The target was the cyclic AMP receptor protein of Gammaproteobacteria, a transcription regulator, and the sequence used may represent just one of its domains. The binding site combined helical surfaces, a stretch of strand and the neighboring loops. The binder was a 126-residue nanobody.

Target: MTLPGRIAQTLLNLAKQPDAMTHPDGMQIKITRQEIGQIVGCSRETVGRILKMLEDQNLISAHGKTIVVYGTR

Starting nanobody: EVQLVESGGGLVQAGDSLRLSCTASGRTLSTYDVAWFRQAPGKEREFVSVIIPGIGYTDYADSVRGRFSISADSAKNTVYLQMNSLKPEDTAVYYCAVGRKLPFGARKSPSGYDHWGQGTQVTVSS

Folding the sequences together gives this model.
């Protein structure tokens, strides 16, 4: 799986955790770009670019450390 | 308008491998979510695998995880399903399908997909 694919899978996994918050469009999680980069093995800047790609694909909404993962509810 | 053609089906024995192809015309597959579904006689279409070629995300039904592999070749506008360690339970017509920008939960349902191939028969004998 590519790096963007691994980040997408990571966010989906976090959205399934018991501490994820419900949201009208899916599940909301709190995680920083730096934390995502530590999980998948890339820079914070690379995570930022990939989060924008995922937003463009209608998979997530990202504002600061707040990420809504669509279609997970 | 996109048109999809599956190929690579056939009759094989349990334990064998097959590679299915789904070739698109009219539009590039990189703009779609591309999935494989299968339908055995008397059953509903069931999700097999999906790829989002634009980001390289892949997923699999639990029944095929570790045995099947989905990939894309953008130069050939083709998505492949490599099927290893085939079992009689894998016998079905395999369909490729495309949808656009589906949320995560919608990718495993046939209703999320607007264009379908004709299907290719895979038969696995014991």
């Amino acid at each position: 799986m590519t790096l963007p694919g691994r980040i997408a899978q990571t966010l989906l996994n976090l959205a399934k955790q018991p501490d994820a918050m419900t949201h009208p469009d899916g599940m909301q999680i709190k995680i920083t770009r730096q934390e995502i980069g530590q999980i998948v093995g890339c820079s914070r800047e690379t995570v930022g670019r990939i989060l924008k790609m995922l937003e463009d694909q209608n998979l997530i909404s990202a504002h600061g450390k707040t990420i809504v993962v669509y279609g997970t509810r | 308008e996109v048109q999809l053609v599956e190929s690579g089906g056939g009759l094989v024995q349990a334990g064998d491998s097959l590679r299915l192809s789904c070739t698109a015309s009219g539009r590039t597959l990189s703009t779609y979510d591309v999935a494989w579904f299968r339908q055995a006689p008397g059953k509903e279409r069931e999700f097999v695998s999906v790829i989002i070629p634009g980001i390289g995300y892949t997923d699999y039904a639990d029944s095929v995880r570790g045995r099947f592999s989905i990939s894309a070749d953008s130069a050939k506008n083709t998505v492949y399903l490599q099927m290893n360690s085939l079992k009689p339970e894998d016998t079905a017509v395999y369909y490729c399908a495309v949808g656009r920008k589906l949320p995560f939960g919608a990718r495993k349902s046939p209703s999320g997909y607007d264009h379908w191939g004709q299907g290719t028969q895979v038969t696995v004998s014991s």

Residues were numbered sequentially along each chain, not by an antibody scheme. All structures and all effects on binding described here came from computational prediction, and none from experiment.

In the starting model, the nanobody's CDR2 loop set I52 against target L59, I55 against P4 and L54, and Y57 against Q9. Its CDR3 loop placed K101 beside target D56, Q57 and N58, P103 on Y70, F104 among A8, L12, L59 and V69, and G105 next to G71. Each mutant was compared with the parent, meaning the best design up to that point. All changes were in the nanobody.

## Mutant 1

Y57P+K101R gave a predicted loss. In the parent, Y57 rested on target Q9, while K101 lay along Q57 and hydrogen-bonded to the backbone of D56 through its side chain and to N58 through its main chain. The mutant could not be placed reliably. Proline removed a ring and arginine enlarged the charged tip, and either could have been responsible.

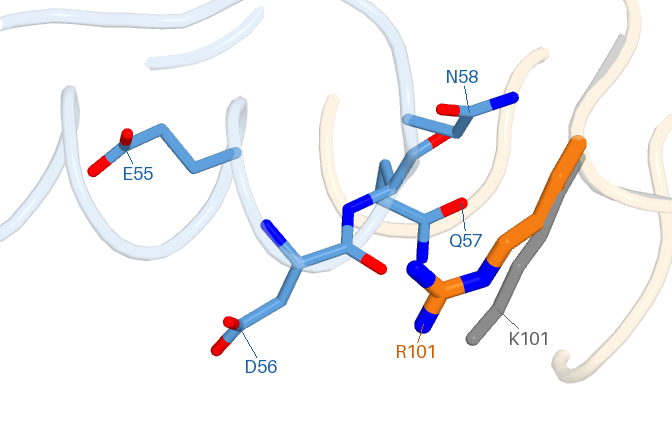
K101R overlaid on the parent's pose near target D56, Q57 and N58, with the old side chain gray, the new one orange and target residues blue. In every panel, a dashed line is a polar contact in that particular model; the discussion ignores those that don't recur across predictions.

## Mutant 2

Predicted affinity fell with K101N alone, and the binding mode became uncertain. Asparagine is shorter than lysine and uncharged, so it probably could not both cover target Q57 and reach the D56 backbone.

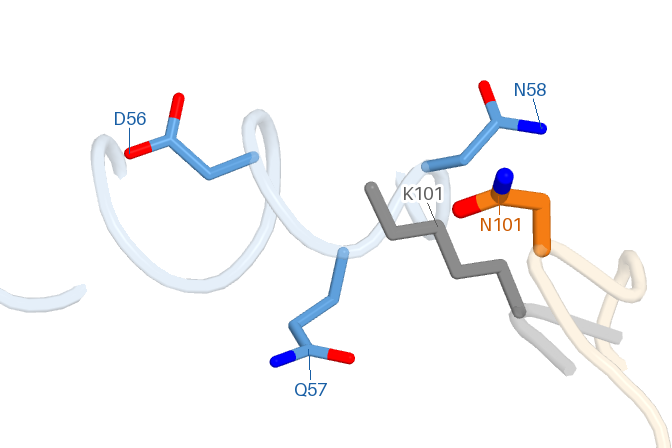
K101N beside target D56, Q57 and N58.

## Mutant 3

G56Y+K101L came out behind in the prediction, with no dependable placement. G56 in CDR2 had only grazed target M1, T2 and G5, where a tyrosine might be crowded. Leucine at 101 had no side-chain donor for the D56 backbone. The two effects could not be separated.

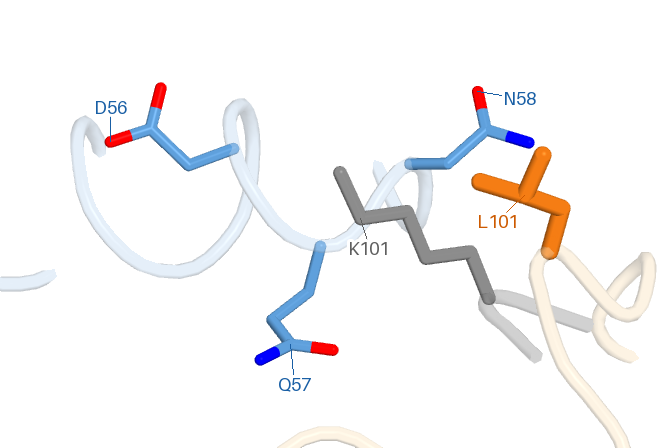
K101L superimposed on the parent's pose, with target D56, Q57 and N58.

## Mutant 4

T58S+K101Q was computed to be unfavorable. T58 in CDR2, marginally in contact with target M1 and Q9, lost only a methyl group. Glutamine at 101 could still donate a hydrogen bond but lacked lysine's charge and full reach toward D56. That seemed the likelier cause, although the model was too uncertain to show it.

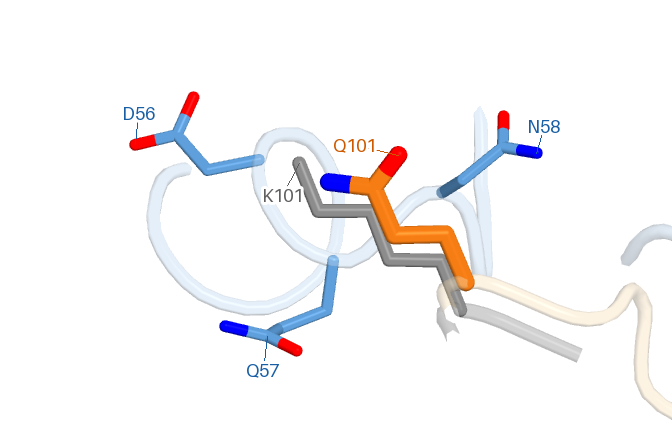
K101Q next to target D56, Q57 and N58.

## Mutant 5

I55T produced a predicted loss and an ill-defined complex. The parent's I55 was wedged against target P4 and L54, with its main chain hydrogen-bonded to T2 and G5. Threonine is smaller and more polar, and it may have filled this hydrophobic spot too poorly to hold the loop in place.

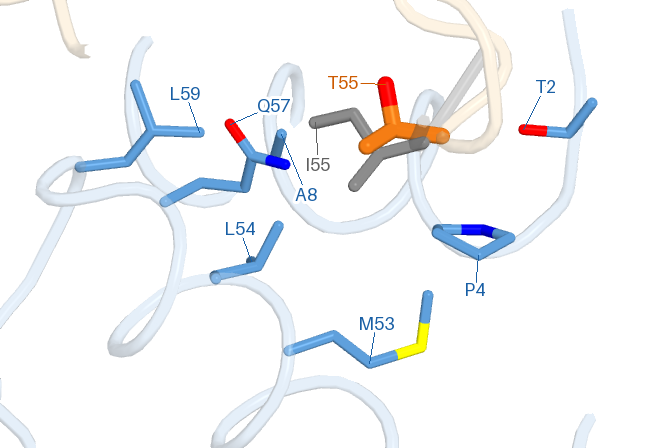
I55T laid onto the parent's pose among target T2, P4, L54 and L59.

## Mutant 6

With Y57D, predicted affinity fell. The change replaced the broad ring lying on target Q9 with a short carboxylate, which offers little packing surface and is costly to shield from water. This was a plausible explanation, but no trustworthy pose was available to confirm it.

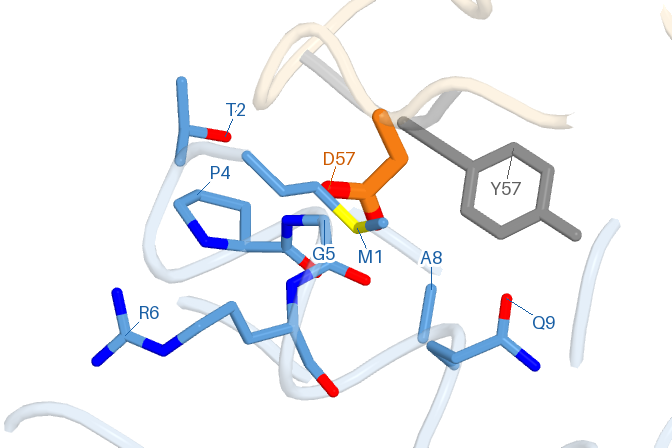
Y57D overlaid on the parent's pose near target G5, A8 and Q9.

## Mutant 7

The pair I52N+F104W came out behind in the prediction and lacked a settled orientation. Both original residues touched target L59, and F104 also met A8, L12 and V69. Asparagine would bring polarity to this hydrophobic patch, while tryptophan might overfill it. Neither change was tested alone.

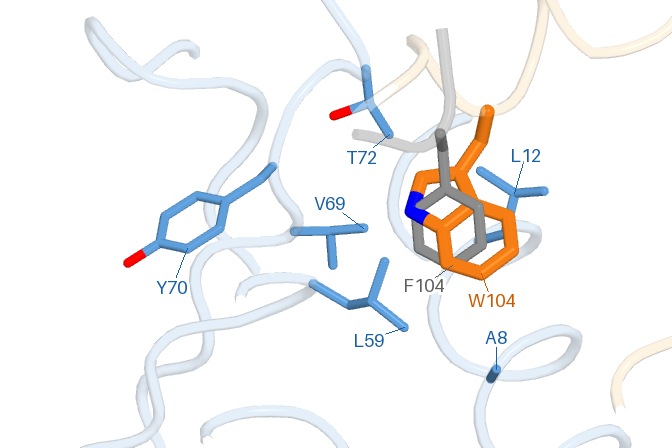
F104W with target A8, L12, L59 and V69.

## Mutant 8

A predicted loss followed G56E+P103I, and the new contacts could not be established. Glutamate added a charge where glycine had skimmed the target's N-terminal residues. Isoleucine replaced the proline resting on target Y70, possibly sacrificing both a good fit to the ring and some CDR3 rigidity.

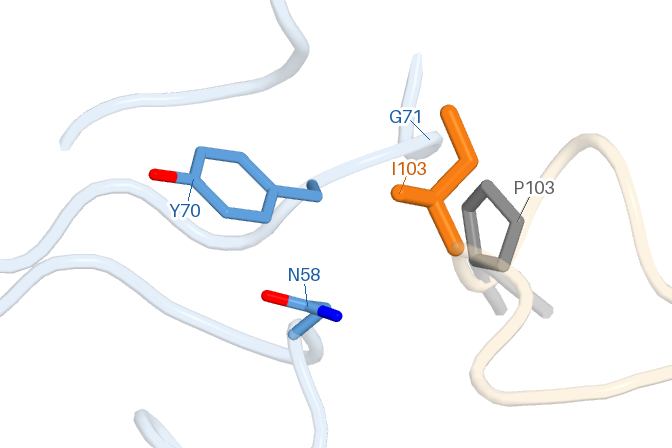
P103I near target N58, Y70 and G71.

## Mutant 9

Y57M was computed to be unfavorable, leaving the nanobody's position in doubt. Methionine is hydrophobic but flexible and lacks a flat face. Together with Y57D, this suggested that the contact with target Q9 benefited from an aromatic ring.

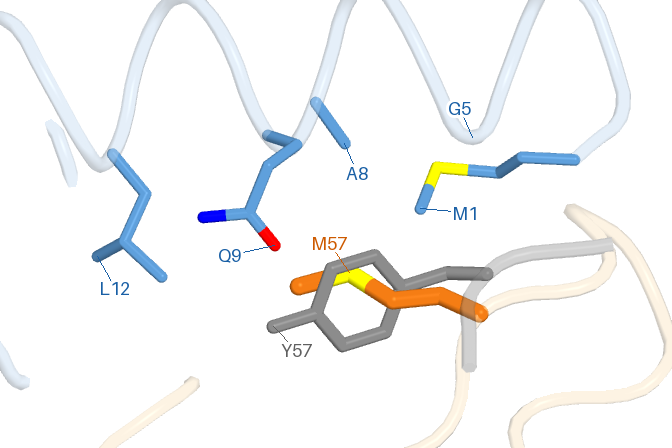
Y57M beside target G5, A8, Q9 and L12.

## Mutant 10

Predicted affinity fell for K101L+G105R, which yielded no reliable model of the complex. Leucine again removed the side-chain donor to target D56. G105 had formed a main-chain hydrogen bond with target G71, and arginine may have hindered so close an approach, although its share of the loss was unknown.

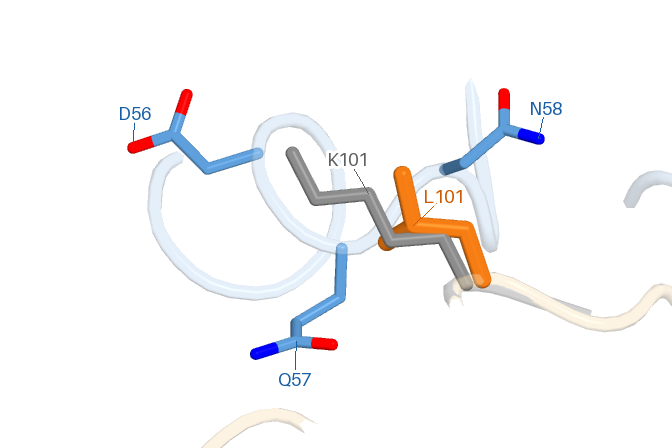
K101L placed on the parent's pose by target D56, Q57 and N58.

## Mutant 11

The charge reversal K101E came out behind in the prediction, with an unresolved binding mode. A carboxylate cannot donate a hydrogen bond to the backbone carbonyl of target D56, and it might also be repelled by that residue's acidic side chain.

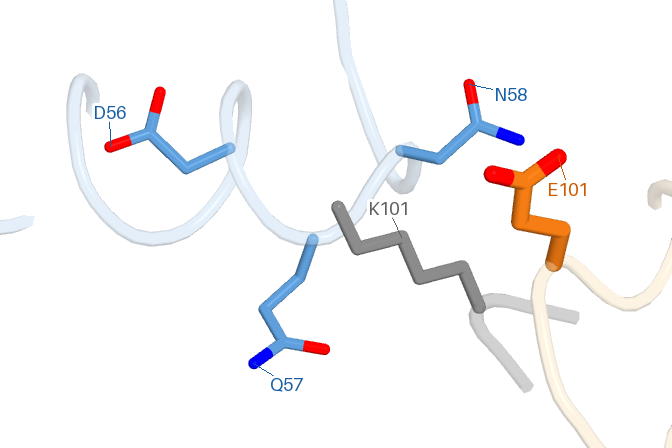
K101E superimposed on the parent's pose at target D56, Q57 and N58.

## Mutant 12

K101N+G105E resulted in a predicted loss, and the nanobody again had no well-defined position. Asparagine at 101 had already been unfavorable alone, presumably by forfeiting the link to target D56. Glutamate at 105, beside target G71, did not rescue it.

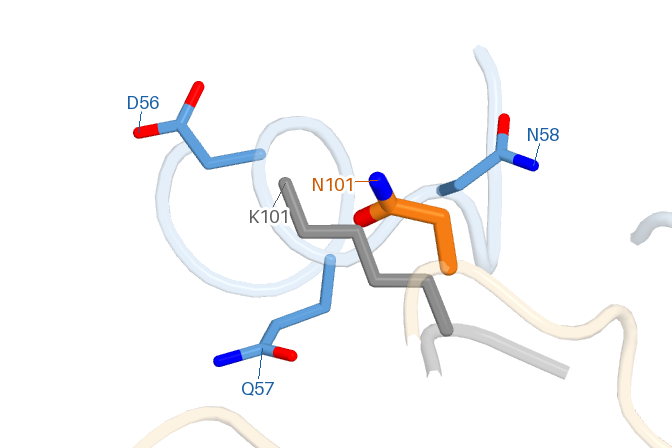
K101N with target D56, Q57 and N58.

## Mutant 13

I52W+P103Y was computed to be unfavorable. Large aromatics replaced the compact residues that had packed on target L59 and Y70, respectively. Crowding at either site could explain the result, but the pose was too doubtful to tell.

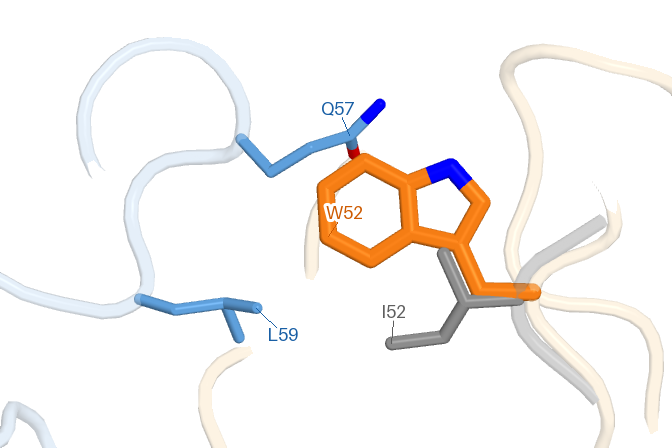
I52W laid onto the parent's pose near target Q57 and L59.

## Mutant 14

Y57F+R107L gave a large predicted gain and became the parent. F57 kept the contact with target Q9 and added one with L12, suggesting that a ring without a hydroxyl suited this partly hydrophobic surface. R107 in CDR3 had only brushed target L59, and L107 made no persistent contact. The main-chain hydrogen bond of G105 also moved from target G71 to Y70. Because the changes came together, neither could be credited alone.

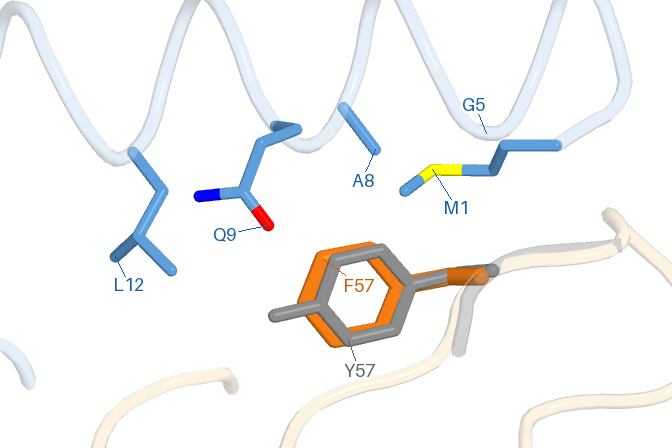
Y57F beside target G5, A8, Q9 and L12.

## Mutant 15

Predicted affinity fell sharply with F57N+F104Y, and no credible pose remained. Asparagine removed the ring from target Q9 and L12. F104 had nestled among A8, L12, L59 and V69 while bonding to Y70 through its main chain, and tyrosine would introduce a hydroxyl into those nonpolar surroundings. Both changes may have contributed.

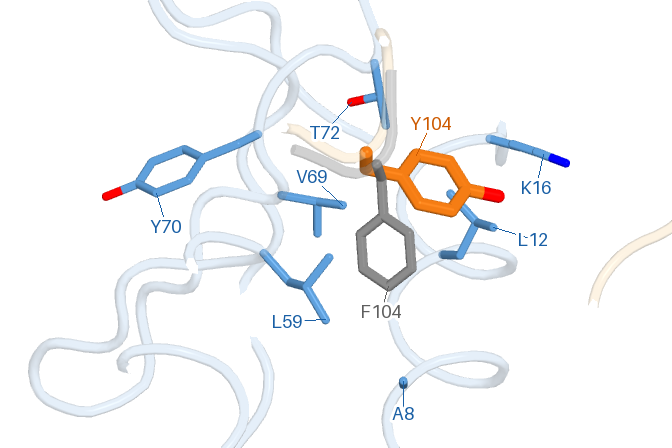
F104Y overlaid on the parent's pose among target A8, L12, L59 and V69.

## Mutant 16

G54K+S111G came out ahead in the prediction, and both changes were carried forward. G54 in CDR2 had scarcely reached target M53, whereas the long lysine side chain packed against Q57. Position 111 in CDR3 had no lasting target contact before or after. The added packing might explain the gain, but an indirect effect of glycine on the loop could not be excluded.

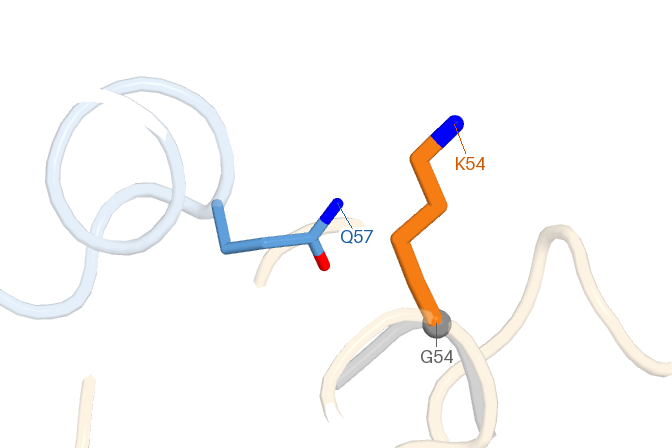
G54K next to target Q57.

## Mutant 17

I55L+F104Q brought a large predicted loss, without a reliable placement. Leucine altered the branching of a residue that packed on target L54 and anchored the main chain to T2 and G5. Glutamine put a polar amide where F104 had covered A8, L12, L59 and V69. The latter was the more drastic change chemically, but it was not isolated.

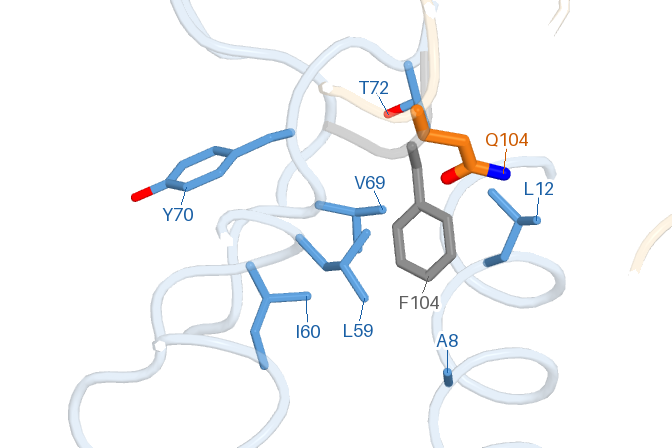
F104Q superimposed on the parent's pose, with target A8, L12, L59 and V69.

## Mutant 18

Predicted affinity rose markedly with K108Y, which became the new parent. K108 in CDR3 had made no stable contact with the target, whereas Y108 packed on L12. The ring probably covered more of this leucine, extending the hydrophobic interface around F104.

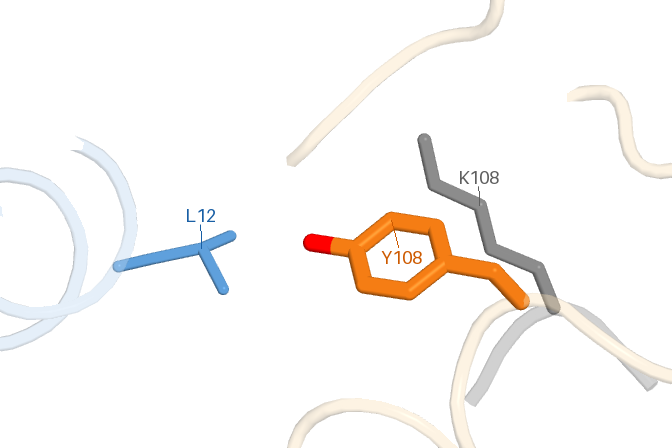
K108Y beside target L12.

## Mutant 19

G56L was computed to be unfavorable, so the parent was retained. Leucine packed on target T2, where glycine had only lightly touched M1, T2 and G5. The added contact did not explain the loss. Since tyrosine and glutamate had also appeared here in unfavorable mutants, the CDR2 turn may have depended on glycine's backbone freedom.

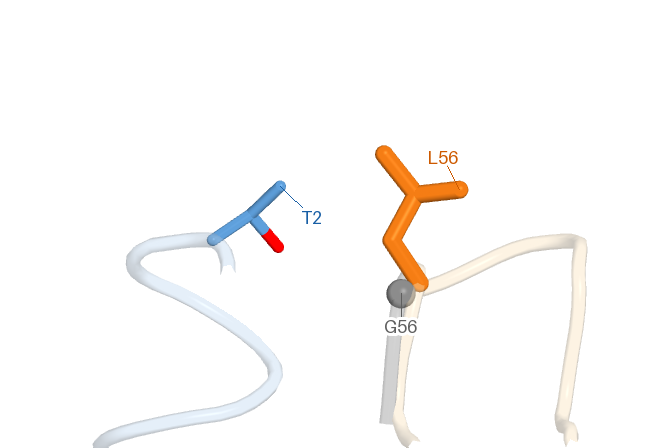
G56L next to target T2.

## Final design and preferences of the site

The best design overall was mutant 18, carrying G54K+Y57F+R107L+K108Y+S111G. It came out far ahead of the start in the prediction, and its interface was modelled with confidence.

Final nanobody: EVQLVESGGGLVQAGDSLRLSCTASGRTLSTYDVAWFRQAPGKEREFVSVIIPKIGFTDYADSVRGRFSISADSAKNTVYLQMNSLKPEDTAVYYCAVGRKLPFGALYSPGGYDHWGQGTQVTVSS

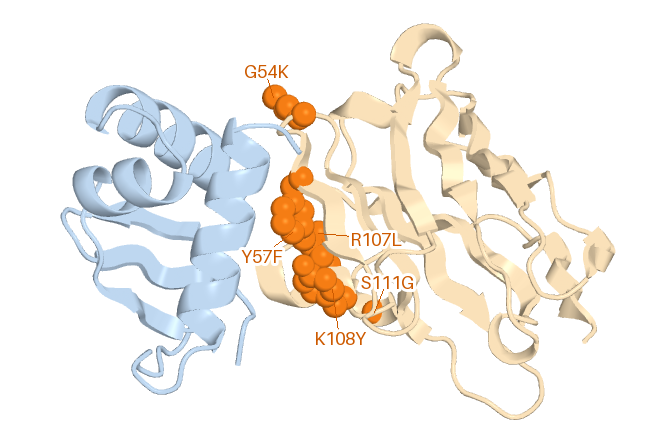
The final complex, with the target pale blue, the nanobody pale orange and the side chains that differ from the start shown as orange spheres.

The predictions favored aromatic coverage of the target surface formed by A8, Q9, L12, L59 and V69. Nanobody F104 occupied its center, F57 ended up against A8 and Q9, and Y108 covered L12, the only gain traced to a single change. Around these, I52 on target L59, I55 on L54 and P103 on Y70 supplied compact nonpolar contacts.

The polar contacts relied largely on backbone groups. Nanobody I55 bonded to target T2 and G5, F104 and G105 bonded to Y70, and K101 bonded to D56 and N58. Lysine was preferred at 101, as every mutant that replaced it came out behind. K54, L107 and G111 were retained, but none was individually tested or a main contact in the final model.

Single changes argued against asparagine or glutamate at nanobody position 101, threonine at 55, leucine at 56, and aspartate or methionine at 57. With less certainty, because they were tested only in pairs, the predictions also disfavored bulkier or more polar residues at 52 and 104 and the replacement of P103 or G105.